Side-chain replacements in a minibinder against a bacterial cupin

The site on this bacterial cupin type-2 domain-containing protein posed a mixed chemical problem. Its strands and loops expose aromatic rings among charged and polar groups, so a binder has to cover nonpolar surface while leaving the neighbouring polar atoms with partners or access to water.

Target sequence: MDVKTFLFTDDGSIPNHPDYPALLYRGVFDDPSGMRETFAHNEWTNSWVNGVFDYHHYHSNTHEVLGVLQGEATLQLGGTNGDLVRVRLGDVLVLPAGTGHRRIEMSEDFQVVGAYPDGRDYDTLTGKTEERPDNVKRIEQVDKPKFDPVFGTTGPLHEEWTKEETL

Starting binder, 76 residues: NEELYRKLDKVKNIKELIGFLEDVLANPEKYGMSDEVVGHFKEALSFARMLDRKGQADPGNFKHQKIHARVLISAI

Co-folded model of the target and the binder:
């Protein structure tokens, strides 16, 4: 399985996550029609189907999974100085709380499913000064999910979302 | 813009959201909207119309689009 990881630092506007990388599972679904149900089985729910907003935003109170149901797009992750990432049908992107994202360009048929651990109601923030410091505090308090959105009790999320132990 | 937030809070379904977005876009100078913000509202309208046309305006999709509109008002 081809997994990419992206660790971002706080850029002064978009906080990102200090410990957890964003995860891209390339082509993990050959047939995306069961993607929403797979996420729900692994307790990532409160889902929707749409595009990705074309302005930078992040969620301070929950992690998010995006699965590409149709088409392809270029996304920018981690803020305006972050990485440009091409995503396409069958890809899954796992975004830690705080991770900035926006859509740069998309095919006309581009659609994703978005979902959240335990079906959390999500905020939507854009990196304004008044969001601090409460936004950073909330990000730090978001627990690891129990399940990888694709693989459940196994999978890259459990391997990559770790914190360095304090000695 | 408190007037727009109050109007949006009363929107109950995708057809009402479409009407709200159309009303905002009919008078962009009234709200001091930049060309960039107008573009964001036009894209939101296009997505809302697509959801309505395809019968895909279930509660999760409607809630998501309403959140989108609220963020766009904050950008005015």
């Amino acid at each position: 399985m081809d997994v990419k990881t992206f660790l971002f630092t706080d850029d002064g506007s978009i906080p990102n996550h200090p410990d957890y990388p964003a995860l891209l599972y390339r082509g993990v679904f050959d047939d995306p029609s069961g993607m929403r149900e797979t996420f729900a089985h692994n307790e990532w729910t409160n889902s929707w189907v749409n595009g990705v907003f074309d302005y930078h935003h992040y969620h301070s109170n929950t992690h998010e999974v995006l699965g590409v149901l149709q088409g392809e797009a270029t996304l920018q992750l981690g803020g305006t100085n972050g990485d440009l990432v091409r995503v396409r049908l069958g890809d899954v992107l796992v975004l830690p709380a705080g991770t900035g994202h926006r859509r740069i360009e998309m095919s006309e048929d581009f659609q994703v499913v978005g979902a959240y651990p335990d079906g959390r109601d999500y905020d939507t923030l854009t990196g304004k000064t008044e969001e601090r410091p409460d936004n950073v505090k909330r990000i730090e308090q978001v627990d690891k999910p129990k399940f990888d959105p694709v693989f459940g009790t196994t999978g890259p999320l459990h391997e990559e979302w770790t914190k360095e132990e304090t000695l | 813009n408190e007037e727009l937030y109050r109007k949006l809070d009363k929107v109950k379904n995708i057809k009402e959201l479409i009407g709200f977005l159309e009303d905002v876009l009919a008078n962009p100078e009234k709200y001091g909207m930049s060309d960039e913000v107008v573009g964001h509202f036009k894209e939101a309208l296009s997505f809302a119309r697509m959801l309505d046309r395809k019968g895909q305006a279930d509660p999760g999709n409607f809630k998501h689009q309403k959140i989108h509109a609220r963020v766009l008002i904050s950008a005015i």

The binder faced the site with helices 3 and 4. Each step altered the working design, meaning the best variant so far, and was compared with it. All structures and effects came from computation, and none was measured in an experiment.

Step 1. Q65A and A75F were made together in binder helix 4, where Q65 had grazed target N50 and A75 had no stable partner. Predicted affinity was higher, and both replacements were kept. A65 remained marginal, F75 lay against target Y55 and T126, and binder H64 switched its hydrogen bond from target Y122 to N50. Extra nonpolar surface at position 75 may have helped, but neither replacement was tested alone.

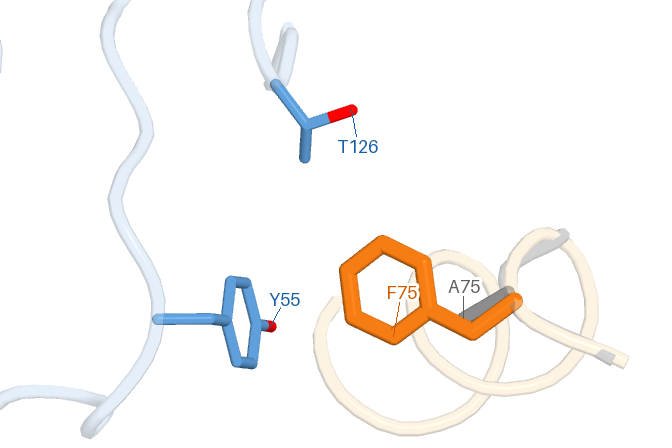
A75F beside target Y55 and T126, with the old side chain in gray, the new one in orange and target residues in blue. Here and below, any dashes link polar atoms that lie close in one sampled model; the text counts only contacts that most of the models share.

Step 2. K63L replaced a helix 4 lysine that formed a salt bridge with target D121. Predicted affinity was essentially unchanged, so K63 stayed. The leucine found no lasting contact, suggesting that the bridge contributed little, as often happens when water competes for both charges.

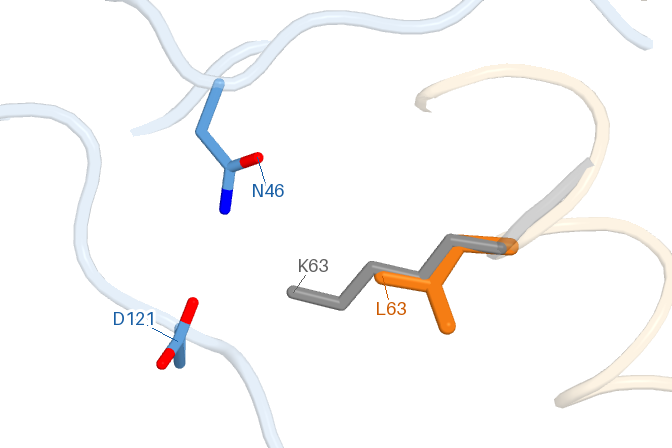
K63L with target N46 and D121.

Step 3. In helix 3, F47I exchanged a ring resting on target G51 and M106 for a smaller, branched side chain. This gave higher predicted affinity and entered the working design. I47 only brushed target N50, while binder H40 and E43 lost their packing against target D54. These losses did not explain the gain, though the ring may have been too bulky for its place.

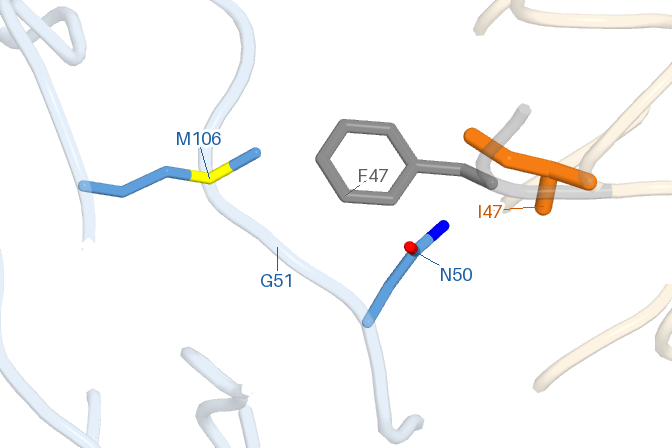
F47I with target N50, G51 and M106.

Step 4. Binder H68, in helix 4, sat against target F53 and Y55 and hydrogen-bonded to the latter. With H68L, predicted affinity was far lower, and the histidine was retained. Leucine still met F53 but lost both interactions with Y55. The spot probably suited a compact ring that could pack and hydrogen-bond at once.

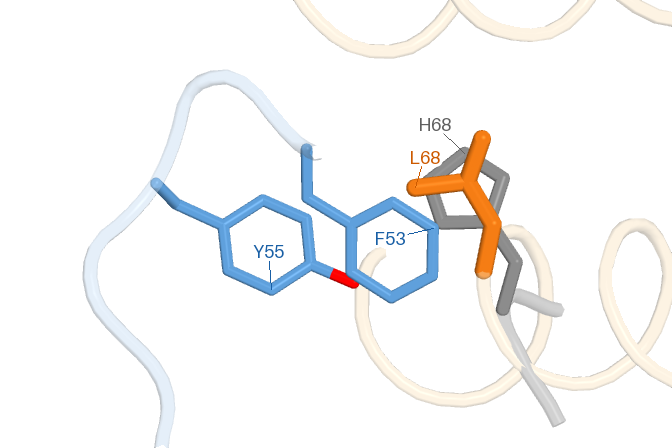
H68L with target F53 and Y55.

Step 5. K63R put a different positive group in place of the lysine paired with target D121. Predicted affinity hardly moved, and the working design stood. Arginine traded the salt bridge for a hydrogen bond to target N46, apparently an even exchange.

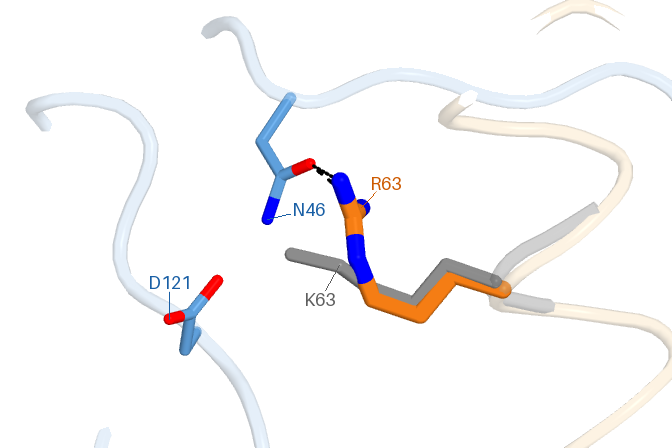
K63R with target N46 and D121.

Step 6. E43L and H64R were combined. In helix 3, E43 had formed a salt bridge with target R103, close to the like charge of target D54; in helix 4, H64 had contacted target W48, N50 and F53, with a hydrogen bond to N50. The pair had much lower predicted affinity and was dropped. L43 scarcely reached R103, while R64 kept the aromatic contacts but bonded to the backbone of target G51 instead. The lost charge pair, the altered fit at position 64, or both could have been responsible.

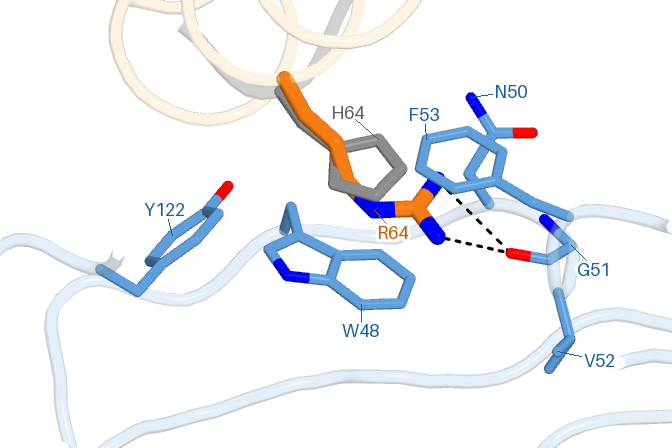
H64R with target W48, N50, G51, F53 and Y122.

Step 7. E43D shortened the acid paired with target R103, and I47G removed a side chain that lightly touched target N50. Predicted affinity was far higher, and both were carried forward. D43 kept the salt bridge and packed against target D54 despite their shared charge. G47 had no steady partner, but binder H40 now lay against target D54 and Y55, and binder L51 against target N50. Less bulk plausibly let helix 3 settle closer, although the two contributions were not separated.

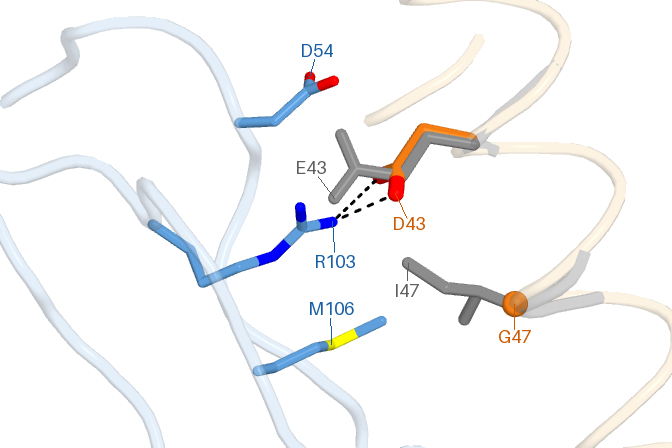
E43D and I47G with target D54, R103 and M106, the previous binder overlaid on the new pose.

Step 8. H40N and G47T both altered helix 3. H40 had hydrogen-bonded to target D54 and packed against it and Y55, whereas G47 had no regular contact. Predicted affinity came out lower, so neither was kept. N40 preserved the hydrogen bond without the packing, T47 skimmed target N50, and binder L51 lost its contact there. Losing the ring or adding bulk at position 47 may have loosened the fit.

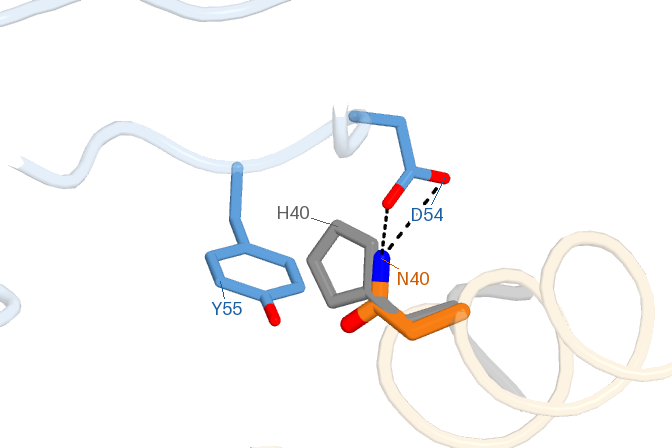
H40N with target D54 and Y55.

Step 9. H40I alone replaced the same histidine lying against target D54 and Y55. The result was lower predicted affinity, and H40 remained. Isoleucine held no stable contact, and nearby binder D43 lost its salt bridge to target R103. The histidine therefore seemed to support its neighbour's interactions as well as its own.

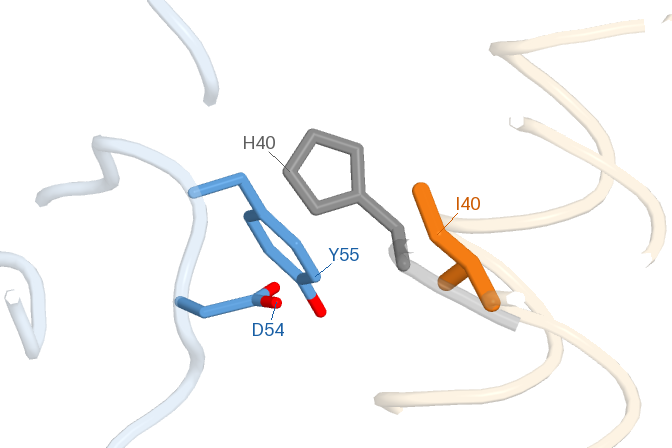
H40I with target D54 and Y55.

Step 10. K54D reversed a helix 3 charge at the fringe of target Q70 and Q111, while H68Y enlarged the ring against target F53 and Y55. Predicted affinity was much lower, and both were discarded. The new aspartate had no steady contact. Y68 kept the aromatic packing but hydrogen-bonded to target D54, with its bond to Y55 now involving backbone, and binder S74 lost its bond to target K128. Tyrosine may have been too long, though the charge reversal could also have mattered.

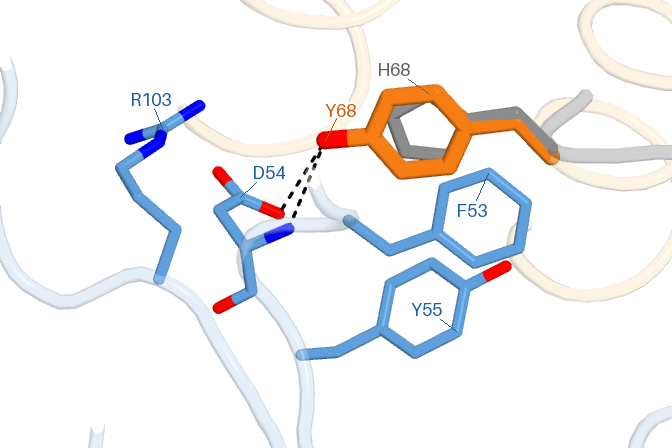
H68Y with target F53, D54, Y55 and R103.

Step 11. N61S shortened a helix 4 residue that touched target W48 and V49 and hydrogen-bonded to the V49 backbone. Higher predicted affinity brought it into the working design. Serine retained the W48 contact and the hydrogen bond, and binder D58 gained a salt bridge with target R36. The smaller polar group may have done the same job while letting the adjacent binder loop approach.

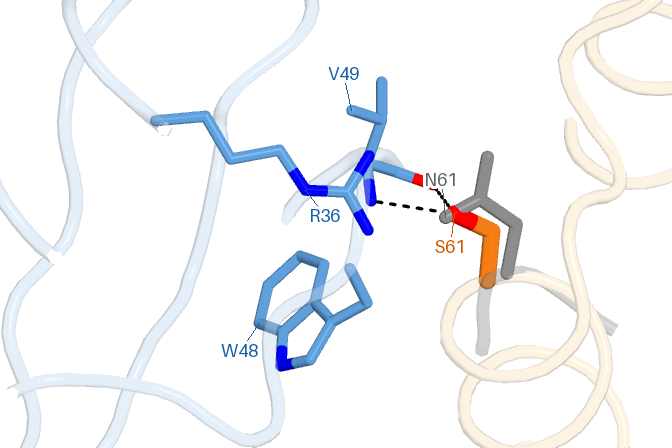
N61S with target R36, W48 and V49.

Step 12. K63R was repeated in this newer background, where the lysine still paired with target D121. Predicted affinity stayed about level, and lysine was retained. Arginine again bonded to target N46, reinforcing the impression of a tolerant position.

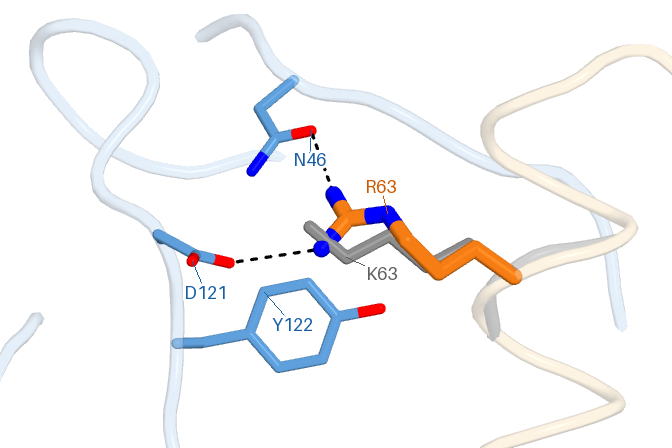
K63R with target N46, D121 and Y122.

Step 13. D43L removed the acid contacting target R103 and D54, and S61N restored asparagine where serine met target W48 and V49. Predicted affinity was far lower, and the variant was set aside. N61 kept the backbone hydrogen bond but not the W48 packing, L43 had no lasting contact, and binder H40 lost its hold on target D54 and Y55. Step 11 suggested some cost from asparagine, and disruption around positions 40 and 43 probably added to it.

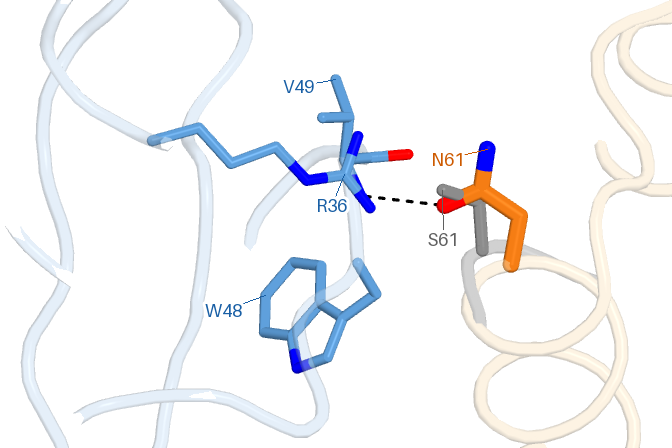
S61N with target R36, W48 and V49.

Step 14. S61W and V71I enlarged two helix 4 residues. S61 had touched target W48 and bonded to the V49 backbone, and V71 had rested on target Y55 and T124. With predicted affinity much lower, neither was adopted. I71 kept the same partners, whereas W61 lost the hydrogen bond and made only glancing contacts. Tryptophan was the likelier cause, but a cost from isoleucine could not be excluded.

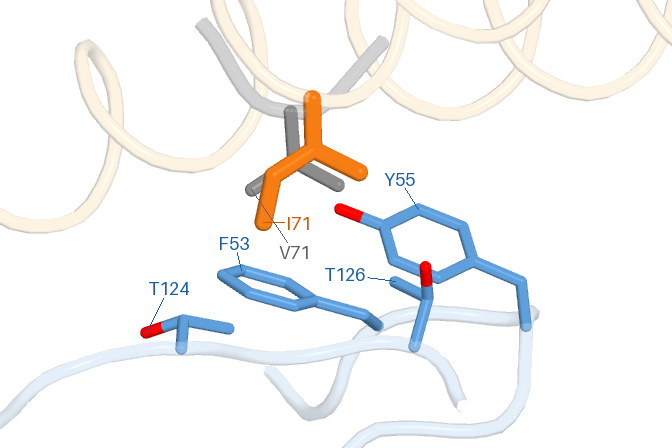
V71I with target F53, Y55, T124 and T126.

Step 15. A65V enlarged a residue at the edge of target N50, and F75V removed the ring lying on target Y55 and T126. There was no appreciable change in predicted affinity, so the working design stood. Both valines made only light contacts, while binder L51, K63 and H68 gained interactions with target N50, N46 and H57, respectively. These may have offset the lost packing, and the ring appeared dispensable in this combination.

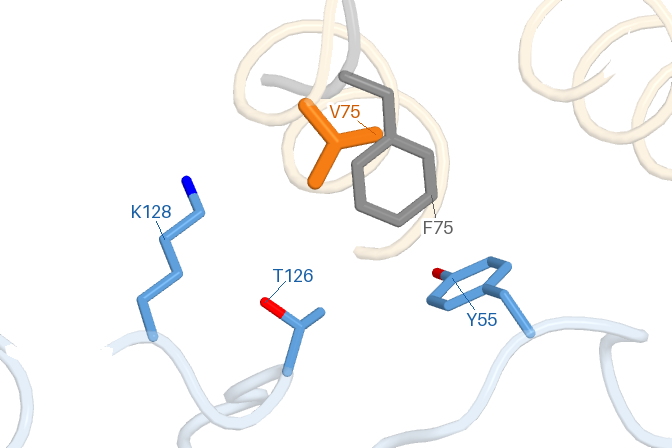
F75V with target Y55, T126 and K128.

The best design overall was the one from step 11. It carried E43D, F47G, N61S, Q65A and A75F, with a confidently modelled interface and far higher predicted affinity than the start.

Final sequence: NEELYRKLDKVKNIKELIGFLEDVLANPEKYGMSDEVVGHFKDALSGARMLDRKGQADPGSFKHAKIHARVLISFI

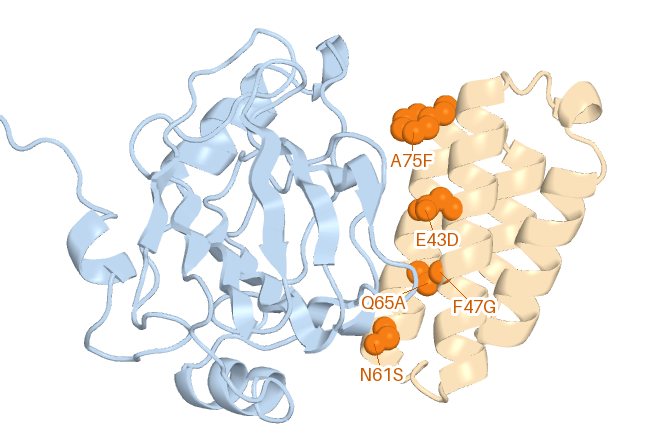
The final complex, with the target in pale blue, the binder in pale orange and side chains that differ from the start as orange spheres.

For this target, the predictions favored a binder whose helix 4 covered target W48, F53, Y55 and Y122. Binder H64 and H68 supplied both packing and hydrogen bonds, supported by nonpolar I67, V71, L72 and F75. Position 61 did best with a small polar side chain reaching the target V49 backbone. On helix 3, the favored arrangement was histidine at 40 against target D54 and Y55, a short acid at 43 facing target R103, and little bulk at 47.

Binder position 63 tolerated both leucine and arginine, and 65 and 75 accepted valines together. The predictions disfavored aliphatic replacements of H40 or H68. On the less direct evidence of paired replacements, they also argued against leucine at 43, tryptophan at 61, arginine at 64 and tyrosine at 68.